Nanobody substitutions against a Cyanophyceae plasmid stabilization system protein

Target sequence: MSNKYQVIIQPEAEQGIKEAYYWISSYSPRNARSWLEGIYKAIMTLEQMPLRCSVAFENNFFEEEIRQLLYGKGKNTYRILFTVVEQTVHILYVRHSAQKPLSPEDDQQP

Starting nanobody, numbered sequentially along the chain: QVQLVESGGGLVQVGGSLRLSCVVSGSFLSVNIMGWYRQAPGKRREMVADILDNGVTDYAGSVKGRFTISRDNAKKTSYLQMNNVKPEDTGVYYCRLFSLLDYWGQGTQVTVSS

Predicted complex (target, then binder):
Amino acid sequence: MSNKYQVIIQPEAEQGIKEAYYWISSYSPRNARSWLEGIYKAIMTLEQMPLRCSVAFENNFFEEEIRQLLYGKGKNTYRILFTVVEQTVHILYVRHSAQKPLSPEDDQQP
Amino acid sequence: QVQLVESGGGLVQVGGSLRLSCVVSGSFLSVNIMGWYRQAPGKRREMVADILDNGVTDYAGSVKGRFTISRDNAKKTSYLQMNNVKPEDTGVYYCRLFSLLDYWGQGTQVTVSS
Repeated sequence: MSNKYQVIIQPEAEQGIKEAYYWISSYSPRNARSWLEGIYKAIMTLEQMPLRCSVAFENNFFEEEIRQLLYGKGKNTYRILFTVVEQTVHILYVRHSAQKPLSPEDDQQP
Repeated sequence: QVQLVESGGGLVQVGGSLRLSCVVSGSFLSVNIMGWYRQAPGKRREMVADILDNGVTDYAGSVKGRFTISRDNAKKTSYLQMNNVKPEDTGVYYCRLFSLLDYWGQGTQVTVSS
């Protein structure tokens, strides 16, 4: 009954989604719709068993345990970076898989 | 709590026009899709039109050229302008917001009479 987690999208993750969405929309508005629906649905799967996801490389540089969920295929793969605190999943970042791993300095950057 | 409220439904004569509005209350992500769906008696709910937060639209083939979807992001409102209505446009019209979650209004009846 109480194994369902609350999912909260942080501002940086929302910005990452917006940037990816705009980039995709610039060449295919239809693909942007499908991508948005897909990534939101993928994020919401974290309501169940979020600890099934692997620890992200960023975990080596941060005090928090950071996990990742991959969305997409091939060169169109995005990393959904999140942490779990109690019964809440905090979606911290959404980044294209080709982007370099985050560092503590990047996390502090406005 | 996100809530969607449709208005503007009613009786309209064949060939006439009607404008539906959907006001969204509550907080939702800025990257989203607003849409309108309809359901006739005995049929499945079908997409009529949708519109991305940046204004890009899509339409079902049966309404293209006759219906126009628009949105006002500041008012959190979507509009469906229905022109040259036909008997097959009769049904309950539902507004949709797809943000992190999928939200639906309770529906507004549109009846096209001759």

All structures and binding outcomes here are computed predictions, not measurements.

1. What does L29->F/L100->F do to the starting design? Prediction: It is expected to hurt binding. In CDR1, F29 keeps leucine's contacts with target I9 and E14 but loses Y40. In CDR3, F100 reaches target V7 as well as the hydrophobic patch of I9, Y40, I43 and M44, yet the pair brings no benefit.

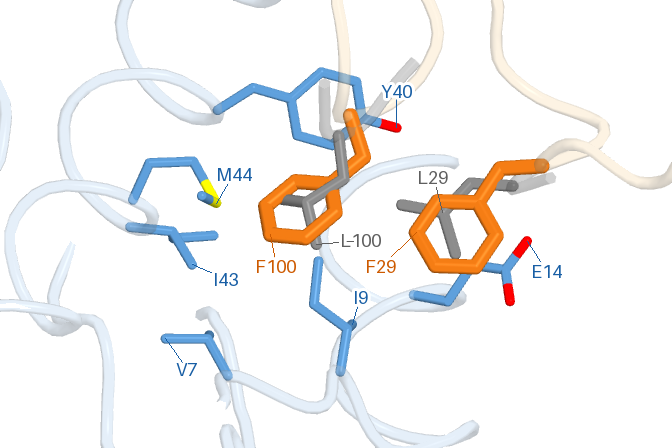
L29->F and L100->F beside target V7, I9, E14, Y40, I43 and M44, with old side chains gray, new ones orange and target residues blue. Only one of the repeated predictions is pictured each time, with dashes for its possible hydrogen bonds; only those that persist from model to model count as bonds in the text.

2. How does S30->R/T57->V fare? Prediction: This mutant is also expected to hurt. CDR1 residue 30 trades a hydrogen bond to target E14 for a salt bridge and keeps its backbone bond. V57 in CDR2 gives up a faint contact with target R33, and binder L101 leaves target M44. The new charge pair apparently does not offset the other changes.

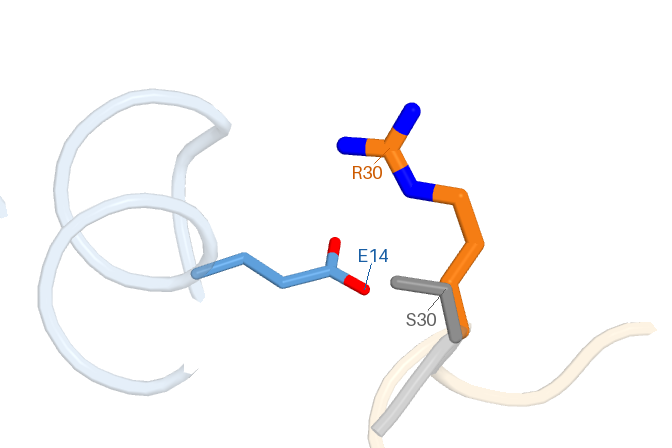
S30->R beside target E14.

3. What follows from N32->F/D50->N/L100->T? Prediction: Expect it to hurt badly, with no reliable bound structure. N50 lacks the charge that pairs this CDR2 position with target R33, T100 offers less hydrophobic surface, and F32 adds bulk where CDR1 only grazes target L36. Any of these could be responsible.

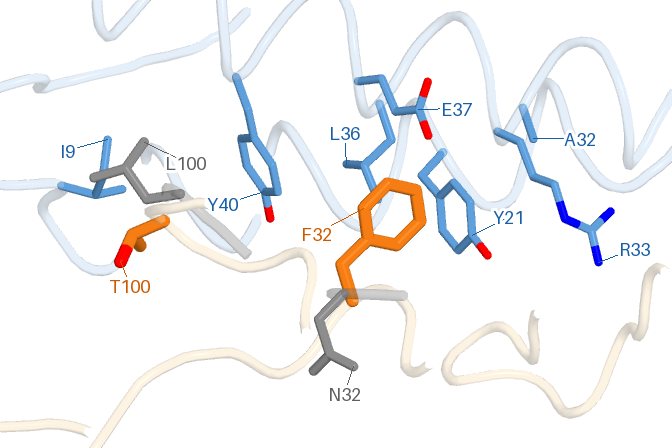
N32->F and L100->T laid onto the earlier pose, near target I9, Y21, R33, L36, E37 and Y40.

4. What about N32->S/L101->G? Prediction: Binding is expected to stay about the same. The small, polar S32 brushes target Y21 and L36. G101 loses leucine's packing against target M44, suggesting that this CDR3 contact is dispensable. The starting sequence remains the working design.

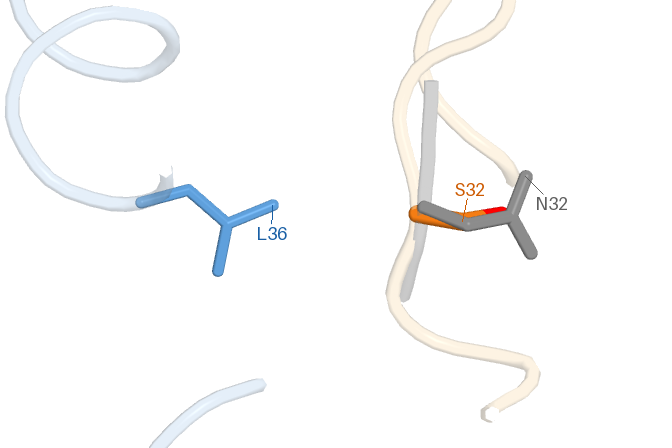
N32->S beside target L36.

5. How does D58->W/L100->F compare? Prediction: The pair is expected to hurt. In CDR2, W58 packs against target P29 and R30, where aspartate lightly touches R30 and R33, and F100 again reaches target V7. Binder Y37 gains a hydrogen bond to target R33, but binder R96 now lies near that like charge, and binder V31 loses target Y21. F100 is shared with mutant 1, making it a suspect, though it is never changed alone.

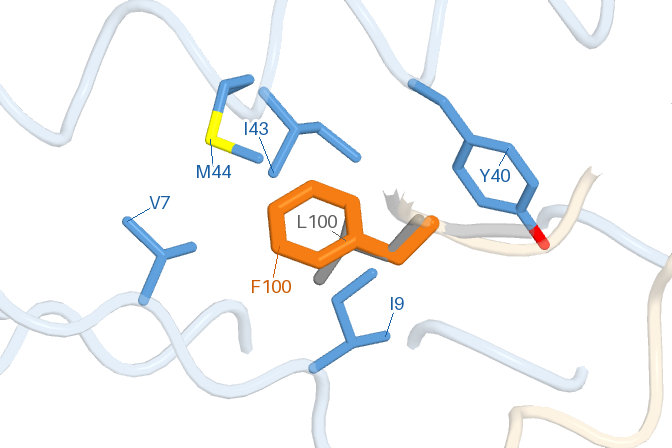
L100->F beside target V7, I9, Y40, I43 and M44.

6. What happens with N32->L/D58->S? Prediction: It is expected to hurt severely, and no dependable pose emerges. Both original residues touch the target only lightly, so their contacts do not explain the result. Together with mutants 3 and 4, it hints that position 32 accepts a polar side chain more readily than a hydrophobic one.

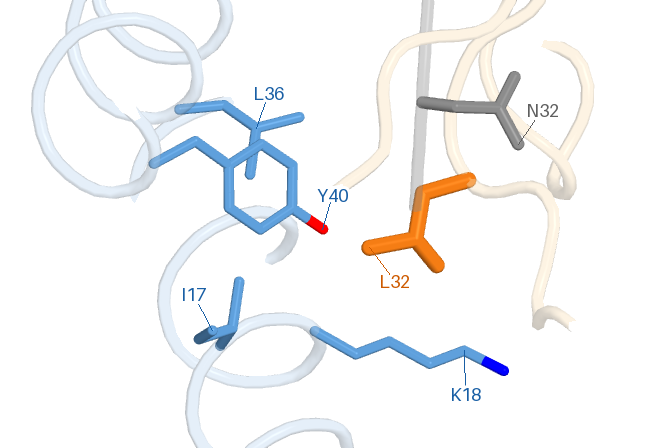
N32->L near target I17, K18, L36 and Y40.

7. What is the effect of L29->I/I33->V/R96->D? Prediction: This combination is expected to hurt greatly, leaving the binding mode uncertain. The CDR1 substitutions reshape one side chain and shorten another, which packs against target R33 and L36. In CDR3, D96 puts a negative charge where arginine forms a salt bridge with target E37. Repulsion is a plausible cause, but it is not isolated.

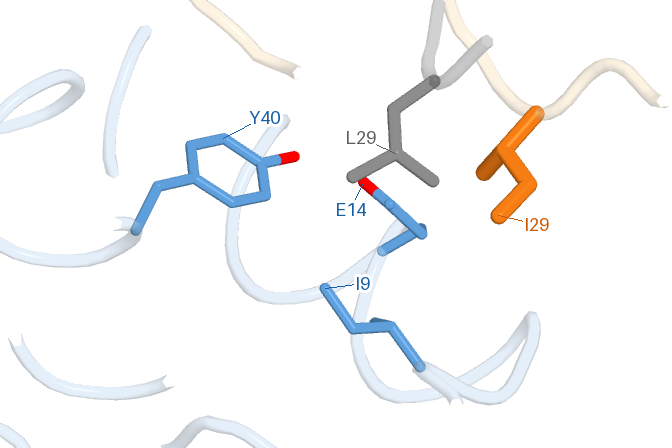
L29->I near target I9, E14 and Y40.

8. Where does V56->I/L100->Y leave the design? Prediction: Little change is expected. The longer I56 in CDR2 adds target S25 to its contact with P29, while Y100 covers the same patch as leucine. Binder D53 and F98 gain packing on target Y22 and L36, respectively, but binder L29 loses target I9. An aromatic ring can apparently fit at position 100, without a clear advantage.

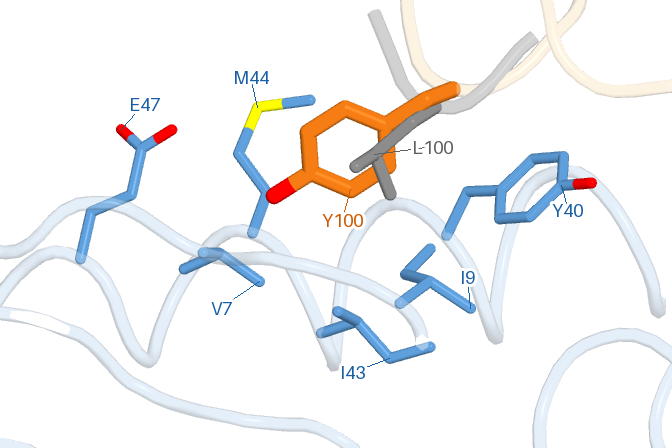
L100->Y near target V7, I9, Y40, I43, M44 and E47.

9. What does I33->L/F98->L do? Prediction: It is expected to help, and it becomes the working design. Binder L33 only grazes target R33 and no longer packs against L36. In CDR3, L98 keeps target E37 but loses Y40. Reduced packing does not itself explain the gain, although the leucines may let the loops settle more comfortably against the target helix.

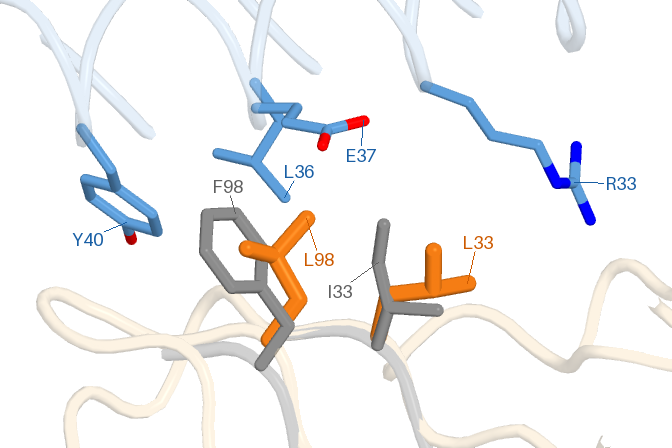
I33->L and F98->L beside target R33, L36, E37 and Y40.

10. How does the working design respond to L29->R/D53->M? Prediction: The mutant is expected to hurt sharply, with no convincing placement on the target. R29 brings a charge to a position that packs against hydrophobic target I9 and Y40, as well as E14. M53 removes the CDR2 carboxylate where there was a hydrogen bond to target Y22. Their effects cannot be separated.

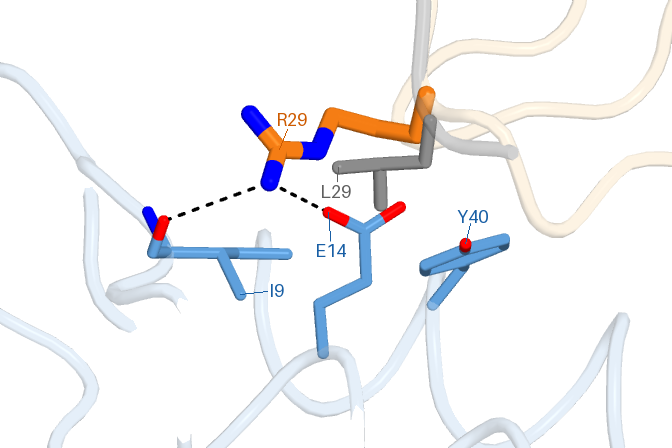
L29->R near target I9, E14 and Y40.

11. What comes of N32->E/D53->Y/D58->L? Prediction: Expect binding to be roughly unchanged. E32 stays marginal, while Y53 replaces the hydrogen bond to target Y22 with packing on K18, Y21 and Y22 and a backbone bond to Y21. L58 exchanges a salt bridge with target R30 for packing on P29, R30 and R33. Target R33 also loses binder L52 and V56, bonds to binder Y37 and lies near binder R96. Gains and losses may cancel, and the mutant is not kept.

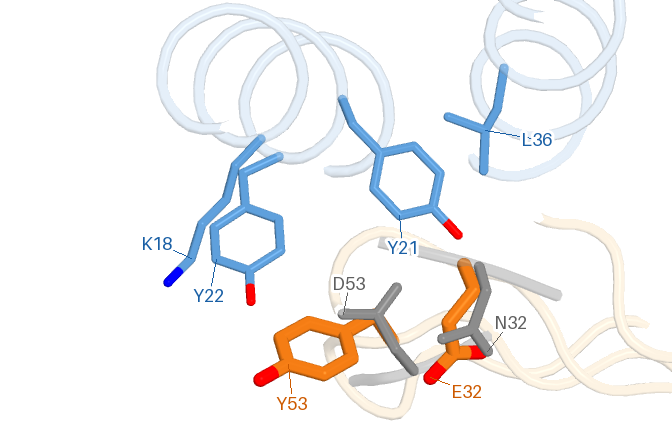
N32->E and D53->Y beside target K18, Y21, Y22 and L36.

12. What about F28->Y/L52->F? Prediction: This pair is expected to help and is carried forward. CDR1 residue 28 makes no lasting target contact in either form. In CDR2, F52 keeps target Y21 and exchanges R33 for S25, P29 and A32. Binder D58 gains a salt bridge with target R33 and binder N32 a backbone bond to target Y21, though binder L29, V31 and V56 lose contacts. The ring's broad packing surface is the likelier source of the gain.

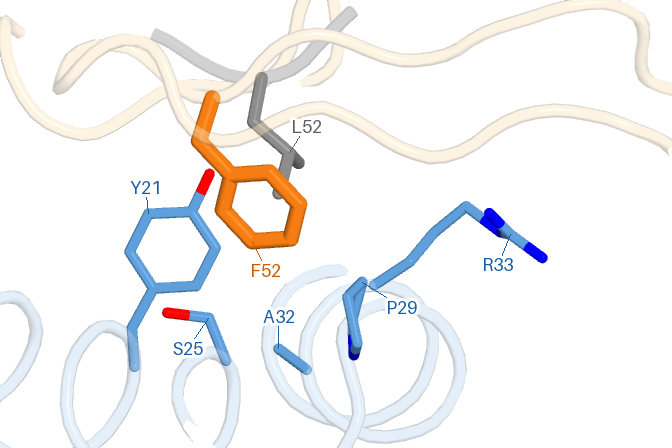
L52->F beside target Y21, S25, P29, A32 and R33.

13. How does L29->S/S30->G/N54->E fare? Prediction: It is expected to help, giving a new working design. S29 gives up packing on target I9 and Y40, G30 retains only the backbone bond to target E14, and E54 in CDR2 loosens the contact with target Y22. Elsewhere, binder V31 shifts from target Y21 to I17, binder F52 shifts from target S25 to K18, and framework M47 meets target R33. Smaller CDR1 side chains may permit a better seating, but no single substitution can take the credit.

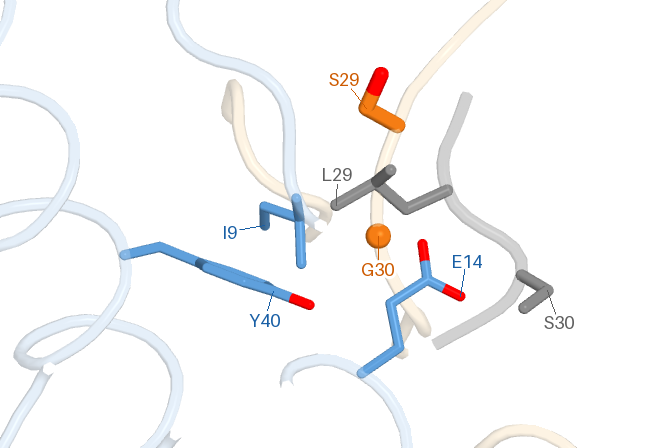
L29->S and S30->G near target I9, E14 and Y40, with the old binder laid onto the new pose.

14. What follows from D50->L/L101->Y? Prediction: Expect it to hurt considerably. L50 packs against target R33 but cannot form aspartate's salt bridge. Y101 keeps target M44 and adds a hydrogen bond to E47. Binder D53 loses its salt bridge with target K18, and binder L33 and D58 lose packing. As in mutant 3, removing the charge at position 50 accompanies a large predicted loss, which suggests that it anchors the interface.

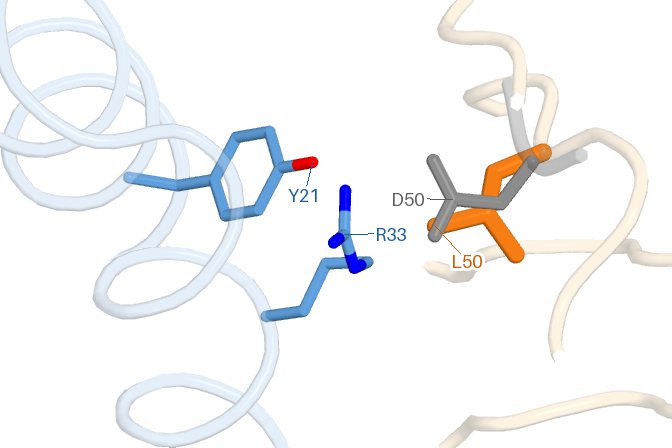
D50->L beside target Y21 and R33.

15. What is the effect of E54->V/T57->P/L101->G? Prediction: It is expected to make little difference and is not adopted. V54 grazes target Y22 as glutamate does, position 57 stays away from the target, and G101 again gives up target M44. Binder V31 gains a backbone bond to target E14 as binder V56 loses target Y22. The substituted positions appear peripheral.

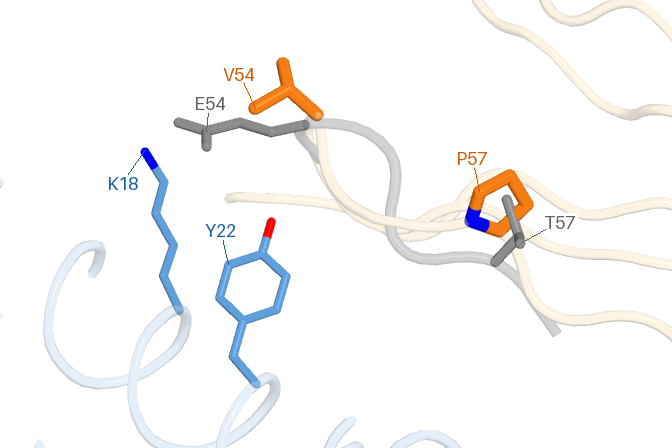
E54->V and T57->P near target K18 and Y22.

16. What happens with L33->I/E54->N? Prediction: Restoring these two starting residues is expected to hurt. Binder I33 adds target Y21 and L36 to its contact with R33, N54 packs against target Y22, and neighboring CDR1 residues gain contacts. However, binder F52 loses target K18, Y22 and L36. Isoleucine may compete with that ring for space, and its removal in mutant 9 also accompanies a predicted gain.

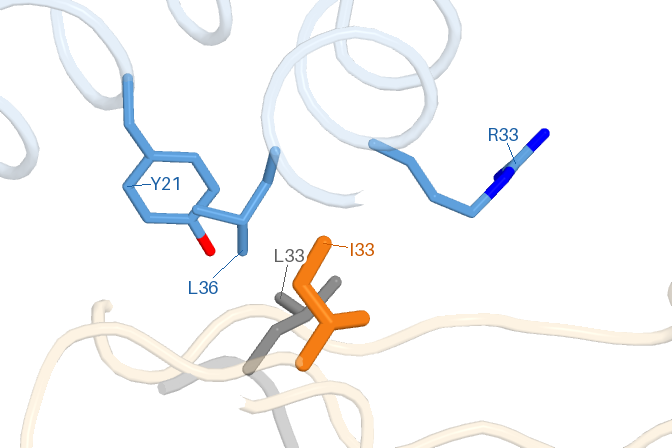
L33->I beside target Y21, R33 and L36.

The best design is mutant 13, carrying F28->Y/L29->S/S30->G/I33->L/L52->F/N54->E/F98->L. It is predicted to bind far better than the start, with a confidently modelled interface.

Final sequence: QVQLVESGGGLVQVGGSLRLSCVVSGSYSGVNLMGWYRQAPGKRREMVADIFDEGVTDYAGSVKGRFTISRDNAKKTSYLQMNNVKPEDTGVYYCRLLSLLDYWGQGTQVTVSS

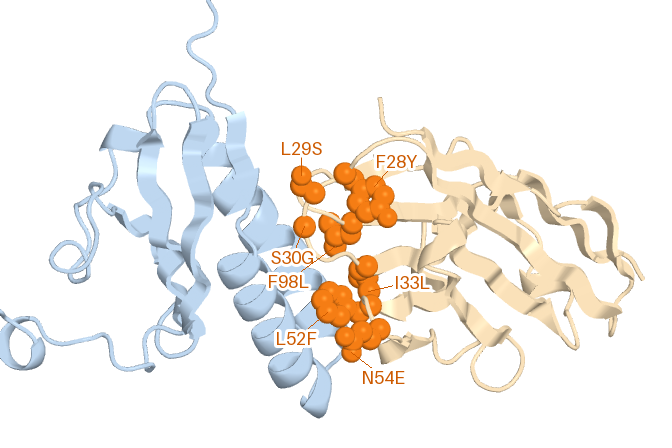
The final complex, with the target pale blue, the binder pale orange and side chains that differ from the start shown as orange spheres.

What does this target want from a binder? The predictions favor complementary charges along its largely helical face: binder D50 and D58 opposite target R33, binder D53 opposite target K18, and binder R96 opposite target E37. Of these, the acid at 50 has the strongest support, while 53 and 58 can be replaced together in one setting. For packing, they favor an aromatic ring at binder position 52 against target K18, Y21, Y22 and L36, leucines at binder positions 33 and 98, and binder L100 on the patch of target I9, Y40, I43 and M44. CDR1 fares best with small residues at 29 and 30, leaving the backbone of G30 and V31 to bond with target E14 and Y40.

Binder positions 54, 57 and 101 appear more forgiving. The predictions argue against neutralizing binder D50, reversing the charge of R96, placing a large hydrophobic residue at 32, or putting phenylalanine or threonine at 100, although each warning comes from combined substitutions. Added contacts alone are a poor guide, since the favored mutants often give some up.